# Reshaping a minibinder's interface with RuvC

The target was RuvC, the bacterial crossover junction endodeoxyribonuclease that cuts Holliday junctions during DNA recombination.

Target sequence: MDEVPTDLRVLGIDPGSAVTGYGIVVLRGQELTALEYGAWRLDVRLPLEERLRQLYEAIVALVAGYRPQEVAIEDFYVGHARAAVTIGQVRAMALLAAAQAGLPVSLYRPLEVKQAVVGYGLGDKAQVQEMVRALLRLETAPQPPDAADALAVAICHALKRMAQQALRRASGGRP

The starting minibinder, 81 residues long: MTVLLRWFETNYKFFDKFKGKGTEEIKYNFKLFLAAFDEEEFKKAVKDLKERFEKKATEENKKIFDKFIKLLEEAYEEILQ

Co-folded model of the target and the binder:
């Protein structure tokens, strides 16, 4: 992922054991806009393999419909053992969907996402939601909160891509 | 408004809540965002922020605002090094 396209569409995924957030951000020059966002709640009445299949199909449909060019996924390492396993399974569905579509994937730790978006490493959820709203020029903070978290992941990736492009210009534009 | 000016204003809104935090940690986090913007863009956004602030300035909030600006400028100087 060495060059930034003129209009870069980034899909952000916030894997969760019950609710998975998604958000698509478009980077045009240095401006960010939200193209689509929301969340998927897994139907707990279904066996795990059917919940994962439904999630995978939802991600595939989203990718087919909005054609993001790069995928950013929040990477979770710690927590309750059972929840960590489930989150890992959800993340695997996003990884598989991206791989099937031939899309590059970047993983970001929760602290990396927060630090890129907020400017204060200890910012709370309300600040993250307001930064997402303000950076994307939305009238209200995205709902549900899982969608705001996923948009934050996409913004984090877009900012890193923007910074990479700025460094390349400063060093003479080498790939 | 540019994305940079929106980031400045929104972070300033929360700055008073965090004014007791260590300045080096704040500058480090500012640098993560600011690295995406060149010096001309930074200077214009600071100028625009100052102009927008002047409309609401009081003696009390001016000290907080000046500290916020100082931290932004110090963070950007560190990027240029």
């Amino acid at each position: 992922m060495d060059e930034v396209p003129t209009d870069l569409r980034v899909l952000g995924i916030d894997p969760g054991s019950a609710v998975t957030g998604y958000g698509i951000v478009v980077l045009r020059g240095q401006e960010l806009t939200a193209l689509e966002y929301g969340a998927w709640r897994l139907d707990v009445r279904l066996p795990l393999e059917e919940r994962l299949r439904q999630l995978y199909e939802a991600i595939v449909a989203l990718v087919a419909g909005y054609r993001p060019q790069e995928v950013a996924i929040e990477d979770f390492y710690v927590g309750h053992a059972r929840a960590a396993v489930t989150i890992g399974q959800v993340r695997a569905m996003a990884l598989l969907a991206a791989a099937q579509a031939g899309l590059p994937v970047s993983l970001y730790r929760p602290l990396e996402v927060k630090q890129a978006v907020v400017g204060y490493g200890l910012g709370d959820k309300a600040q993250v939601q307001e930064m997402v709203r303000a950076l994307l020029r939305l009238e209200t903070a995205p709902q549900p909160p899982d969608a705001a978290d996923a948009l934050a992941v996409a913004i984090c990736h877009a900012l890193k891509r923007m910074a990479q492009q700025a460094l390349r210009r400063a060093s003479g534009g080498r790939p | 408004m540019t994305v940079l000016l929106r980031w400045f204003e929104t972070n300033y809104k929360f700055f008073d809540k965090f004014k007791g935090k260590g300045t080096e940690e704040i500058k480090y986090n500012f640098k993560l965002f600011l690295a995406a913007f060149d010096e001309e863009e930074f200077k214009k956004a600071v100028k625009d922020l100052k102009e927008r602030f002047e409309k609401k300035a009081t003696e009390e909030n001016k000290k907080i605002f000046d500290k916020f600006i100082k931290l932004l400028e110090e963070a950007y100087e560190e990027i240029l090094q």

The site on RuvC included a loop running from V118 to G121, a helical surface bearing E130, M131, A134 and L135, and an edge where Q30 and E31 lay near M162. The binder faced it mainly with its first two helices. All structures and binding effects described here were computed, and none was measured. Each mutant was made from the current lead, meaning the best design up to that point, and compared with it.

## The target's Y120 loop and Q30 edge

The first mutant carried F30L in helix 2, where the phenylalanine had rested on target G119 and Y120. The prediction for F30L: probably a much worse binder. No reliable pose emerged, so new contacts could not be assigned. Glycine leaves the backbone exposed, and a flat ring may cover such a surface better than a branched leucine.

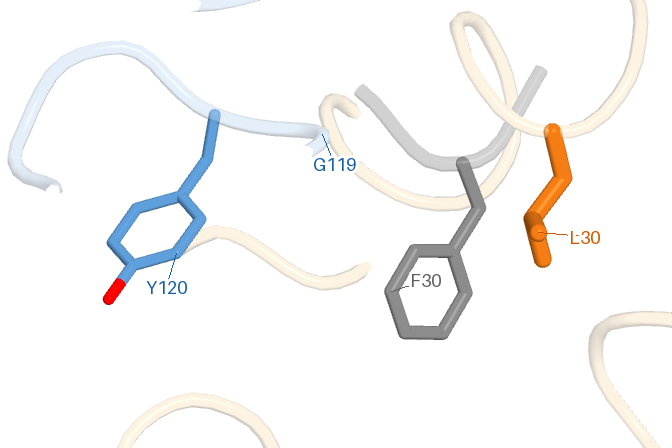
F30L is shown near target G119 and Y120, with the old side chain gray, the new one orange and target residues blue. Dashes in these pictures mark polar contacts in a single prediction; the text follows the consensus of the predictions, so the two can differ.

R6D and A36N came together. In helix 1, R6 had formed a salt bridge with target E31, hydrogen-bonded to the backbone of A134 and L135, and lain against the like-charged R137. In helix 2, A36 had touched target M162 and A163 and bonded through its backbone to Q30. With both replacements in place, predicted binding fell sharply, and the pose became uncertain. Aspartate could repel target E31, and asparagine could crowd the alanine's space, but their effects were not separated.

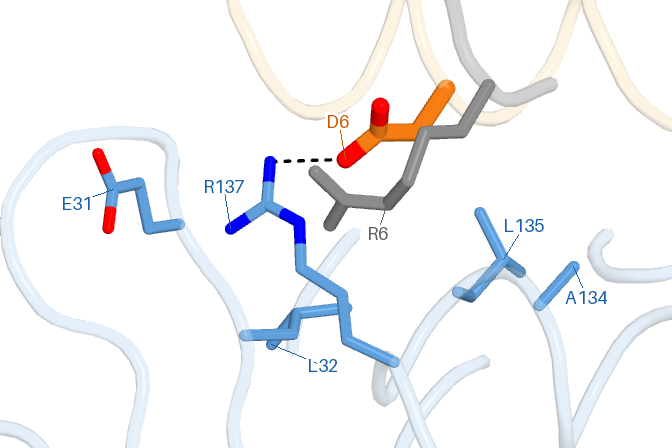
R6D is shown with target E31, L32, A134, L135 and R137.

The next mutant paired F18Y, at a helix 1 contact with target Y120, and F37L, at a loop contact with target Q30 and M162. Basically, the pair pushed modelled binding downward. Y18 kept target Y120 and reached L122, but L37 found no lasting partner, and contacts shifted at the binder's N-terminus. Losing the loop's ring may have outweighed the added contact.

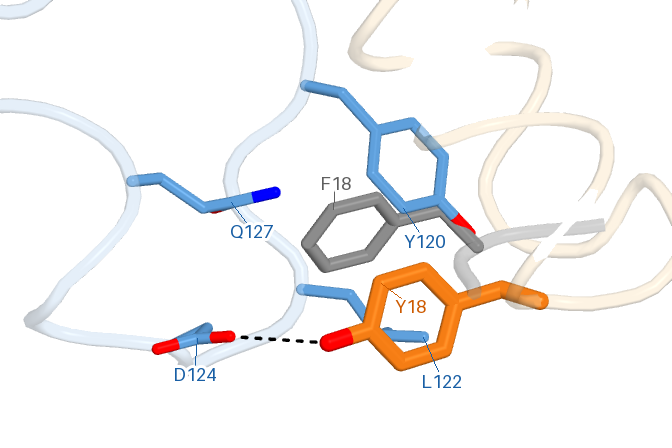
F18Y is shown with target Y120, L122, D124 and Q127, the old binder laid onto the new pose.

## The helical surface around target M131 and L135

L32I and F33Q changed neighbors in helix 2, where binder L32 had touched target Q115 and F33 had covered target L135 and L159. With these replacements, the binder was expected to bind far less tightly. It could not be placed with confidence. Polar glutamine seems a poor partner for two leucines, although the isoleucine may also have contributed.

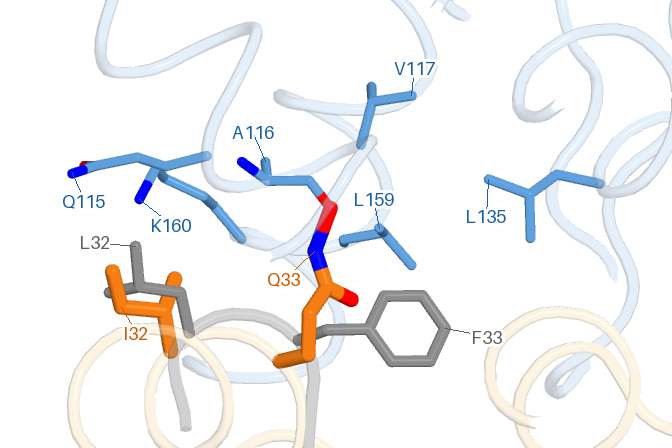
F33Q and L32I are shown with target Q115, A116, V117, L135, L159 and K160.

T10I replaced a helix 1 threonine nestled against target E130, M131 and A134. The computed verdict on T10I: probably a far weaker binder. No dependable pose remained. The position may have had little room for a larger side chain, or may have favored threonine's hydroxyl.

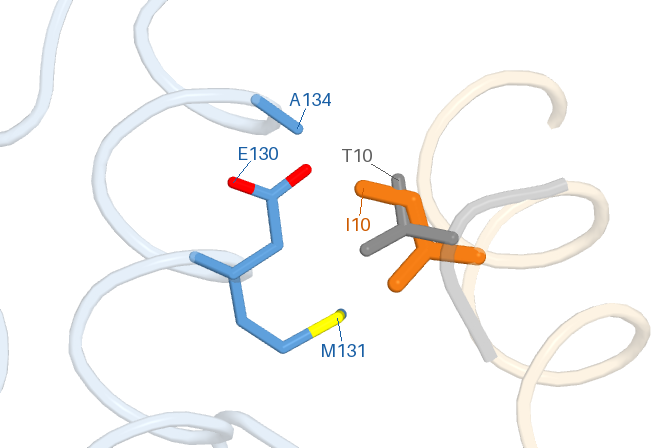
T10I is shown with target E130, M131 and A134.

## The binder's aromatic contacts

F15W enlarged a helix 1 ring that had leaned on target Y120, while F37A removed the loop's ring from target Q30 and M162. With the two in place, predicted binding dropped steeply. W15 only grazed target Y120, A37 made no steady contact, and binder K13 lost its salt bridge to target E130. Poorer packing at either position could explain the decline, which came despite new contacts from binder V3.

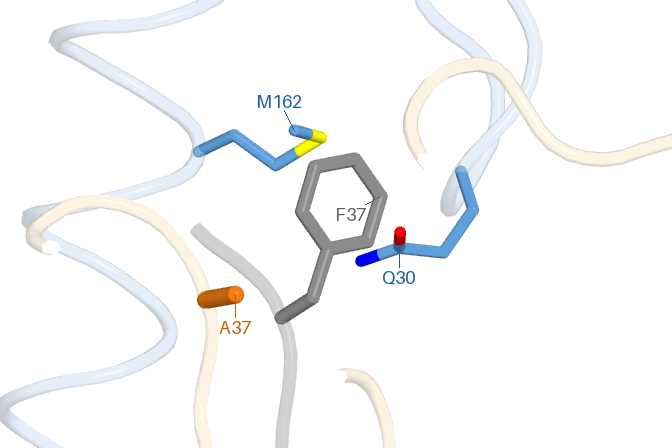
F37A is shown with target Q30 and M162.

R6Y was then combined with F30L, changing both the arginine paired with target E31 and the ring over target G119 and Y120. Basically, this pushed computed binding far downward and left no trustworthy pose. Because F30L had done the same alone, the result revealed little about tyrosine at position 6.

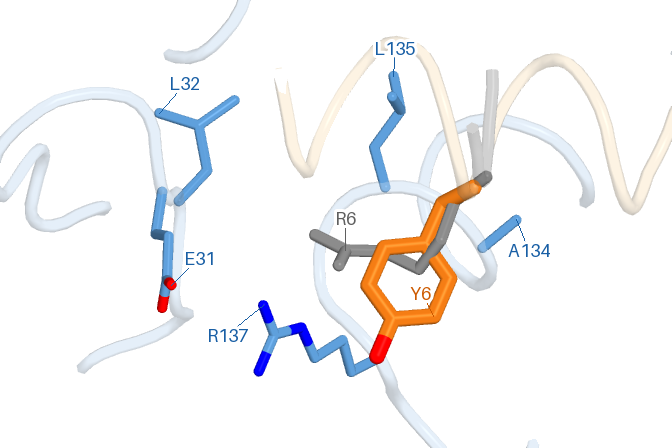
R6Y is shown with target E31, L32, A134, L135 and R137.

F14I altered a helix 1 residue that had lain across target Q127 and E130. With F14I, the binder was expected to hold much less tightly. I14 touched target Y120 and Q127 but not E130, and the salt bridge from binder K13 to that glutamate disappeared. Isoleucine branches close to the backbone, which may have disturbed how the helix sat.

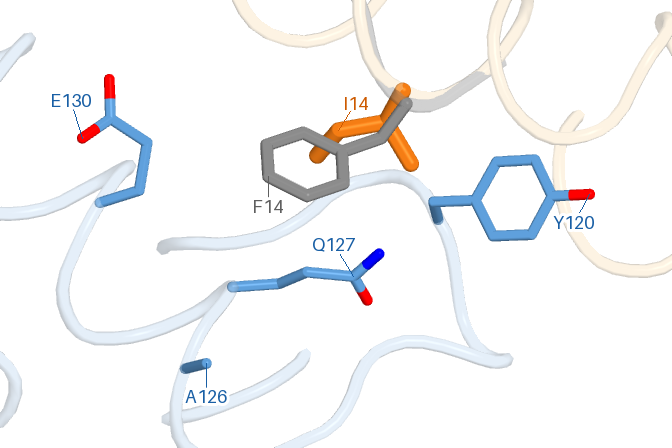
F14I is shown with target Y120, A126, Q127 and E130.

F15L exchanged a helix 1 ring beside target Y120 for an aliphatic side chain. The forecast for F15L: probably a much poorer binder. Its pose was unresolved. Since leucine is also hydrophobic, the ring's shape or reach probably mattered here.

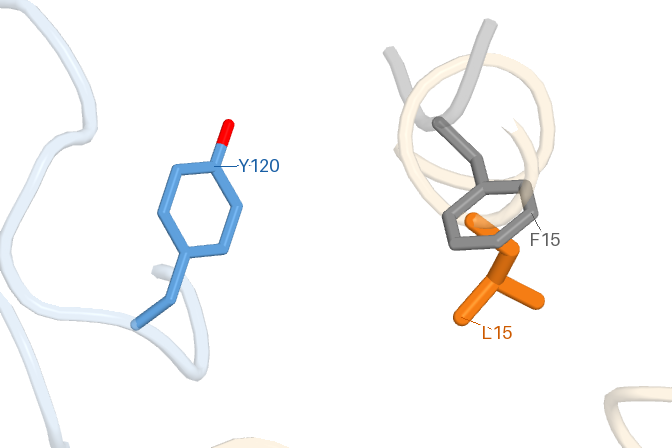
F15L is shown with target Y120.

## Helix 2 and the preceding loop

I26T put a smaller, more polar residue in helix 2, where isoleucine had pressed against target Y120. With I26T in place, predicted binding rose greatly, and this mutant became the current lead. T26 still touched target Y120, while binder N11 and N29 gained hydrogen bonds to the backbone of target Y120 and G119, respectively. The smaller side chain may have let the target loop settle closer to both asparagines.

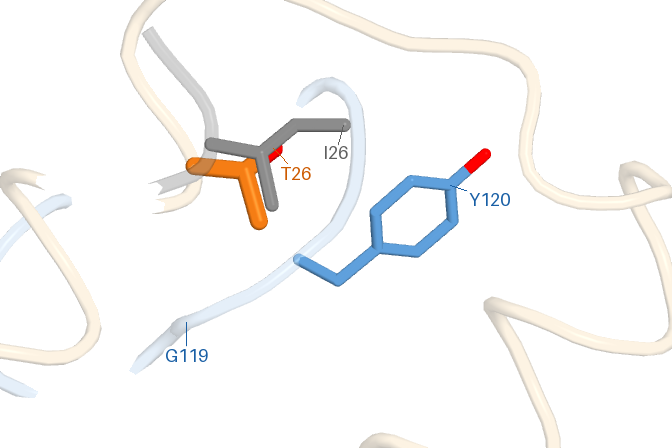
I26T is shown with target G119 and Y120.

On that background, G22E added a charged side chain at a binder loop position that had only skimmed target Y120. Basically, G22E moved modelled binding nowhere, and it was not kept. E22 remained just as marginal, probably too peripheral to matter, although binder N11 regained a contact with target M131.

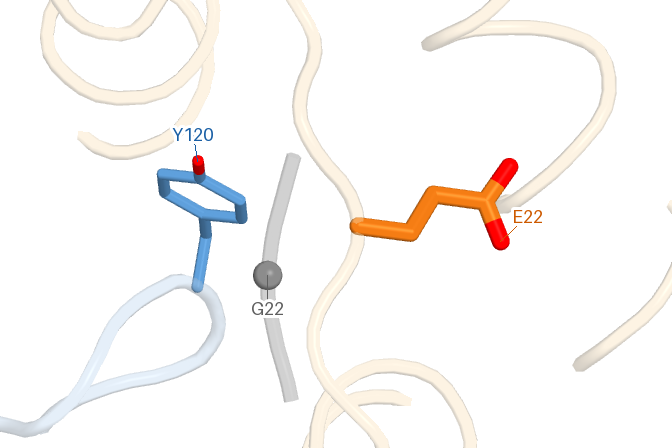
G22E is shown with target Y120.

## The start of helix 1, near target E31

R6E reversed the charge facing target E31, and F15W accompanied it at the contact with target Y120. With this pair, the binder was expected to bind far more weakly. E6 touched target R137 but lost the arginine's salt bridge and hydrogen bonds, while W15 stayed against Y120. A new salt bridge between binder D38 and target R169 did not compensate. The missing arginine bonds were a plausible cause, though tryptophan may have shared the blame.

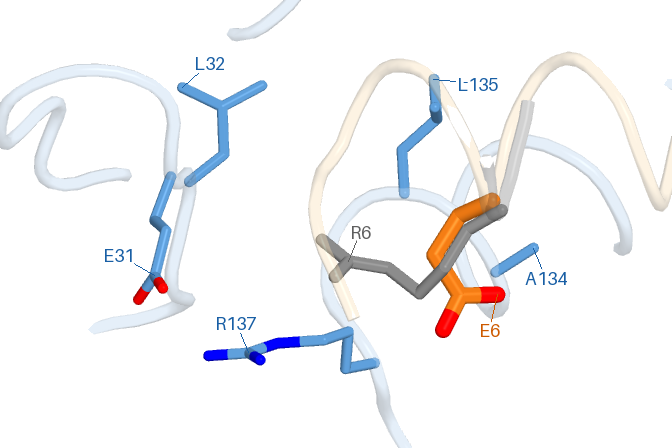
R6E is shown with target E31, L32, A134, L135 and R137.

R6M made the same position neutral, while F37N put an amide where the loop's ring had met target Q30 and M162. The prediction for this mutant: probably a far worse binder. M6 lay along target A134, L135 and R137 without polar bonds, and N37 scarcely reached Q30. Methionine apparently mimicked arginine's length but not its chemistry, although the lost ring could also account for the result.

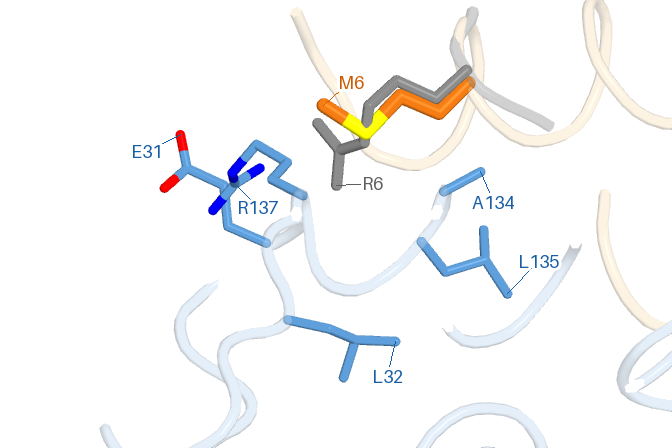
R6M is shown with target E31, L32, A134, L135 and R137.

V3L and W7Y changed successive turns of helix 1. V3 had bonded through its backbone to target E31, and W7 had covered target G119, M131 and L135 while hydrogen-bonding to the V117 backbone. With both in place, computed binding rose, and they joined I26T in the current lead. L3 kept its bond and added packing against target L32, L135 and M162. Y7 lost the V117 bond but preserved the packing, and binder N29 gained a bond to the target's V118 backbone. Leucine may have filled a hydrophobic gap, or the smaller ring may have eased the fit; neither was tested alone.

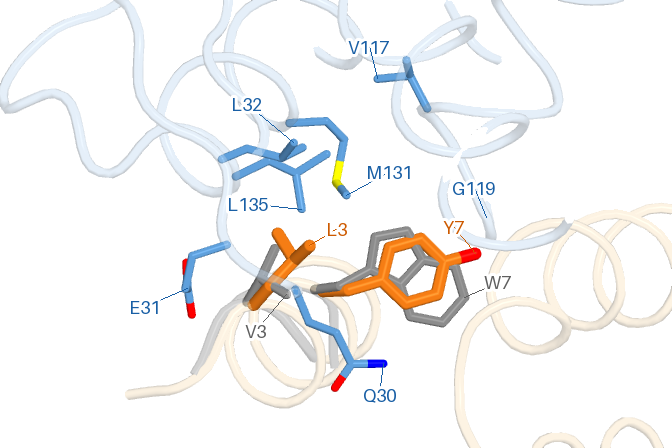
W7Y and V3L are shown with target Q30, E31, L32, V117, G119, M131 and L135.

## The rim along helix 2

A35K lengthened a helix 2 residue that had only brushed target A163 and A166. Basically, A35K pushed predicted binding neither up nor down, and the current lead stood. Lysine made the same faint contacts, suggesting that its charge remained in solvent.

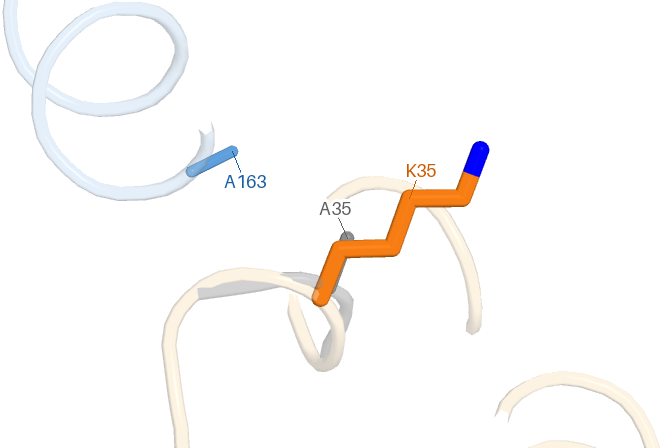
A35K is shown with target A163.

G22E returned alongside E25Q in helix 2, at positions in glancing contact with target Y120 and Q115, respectively. With these replacements, the binder was expected to bind about as tightly, and neither was retained. Both contacts stayed slight, so charge at this rim seemed to matter little.

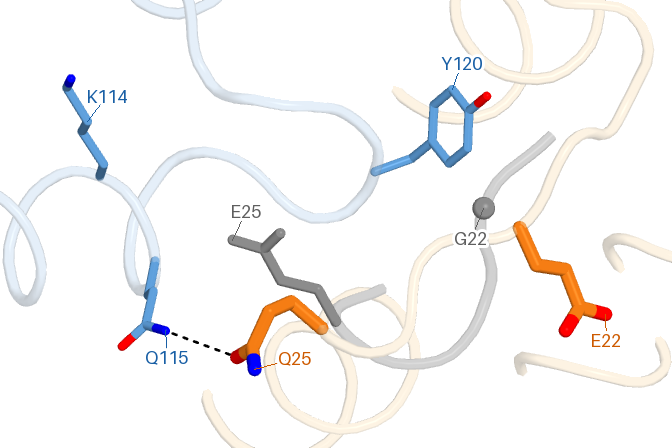
E25Q and G22E are shown with target K114, Q115 and Y120.

## The middle of helix 1

N11W replaced an asparagine that had hydrogen-bonded to the backbone of target G119 and Y120 and touched M131. The modelled result for N11W: probably a much worse binder. W11 still met target G119 and M131, but traded the asparagine's bonds for one to the V118 backbone, where binder N29 lost its own. The bulky ring likely disrupted a closely fitted polar network.

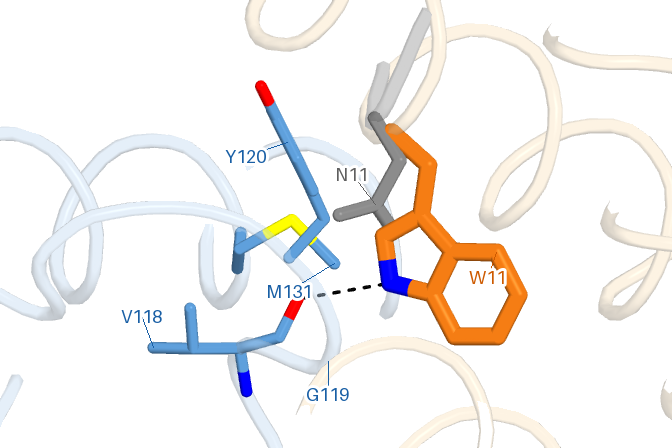
N11W is shown with target V118, G119, Y120 and M131.

F14M changed a ring that, in the current lead, touched target Y120, Q127 and E130. With F14M in place, predicted binding stayed roughly level, and the replacement was not adopted. Like isoleucine earlier, methionine contacted target Y120 and Q127 but not E130, yet this time binder K13 kept its salt bridge. A flexible, unbranched chain may fit better than isoleucine, though the two were tried on different leads.

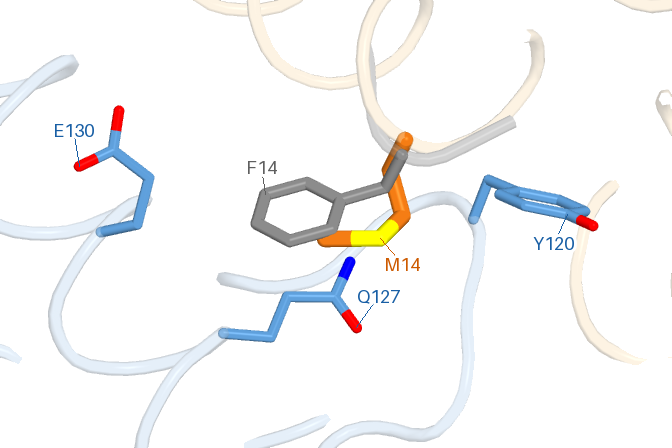
F14M is shown with target Y120, Q127 and E130.

## The whole interface

The best design carried V3L, W7Y and I26T. It had a confidently modelled interface and was predicted to bind far better than the starting design.

Final sequence: MTLLLRYFETNYKFFDKFKGKGTEETKYNFKLFLAAFDEEEFKKAVKDLKERFEKKATEENKKIFDKFIKLLEEAYEEILQ

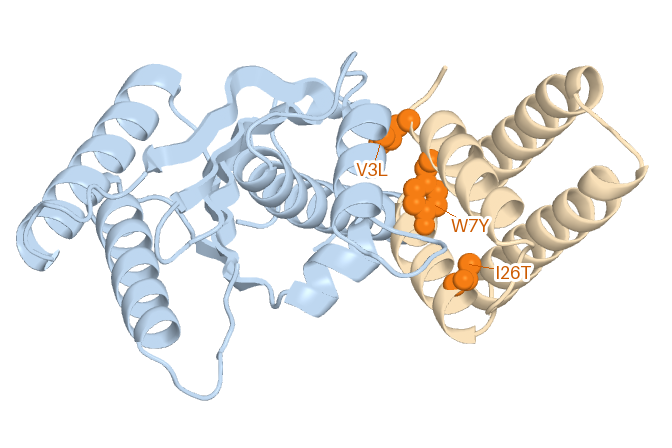
The final complex is shown with the target pale blue, the binder pale orange and the side chains that differ from the start as orange spheres.

At the target's V118 to Y120 loop, the predictions favored compact hydrogen-bonding side chains at binder positions 11 and 29, threonine over isoleucine at 26, and phenylalanine over leucine at 15 and 30. Across target M131, L135 and M162, they favored hydrophobic cover from binder L3, Y7, F33 and F37, with small residues at 10 and 36. Arginine was preferred at binder position 6, where it could reach both target E31 and the nearby backbone. Apart from position 10, the evidence for these latter positions came from paired replacements.

Binder position 14 accepted phenylalanine or methionine, and charge changes at 22, 25 and 35 made little computed difference. The predictions argued against added bulk at 10 or 11, isoleucine at 14, and combinations that removed the arginine at 6 or the rings at 33 and 37.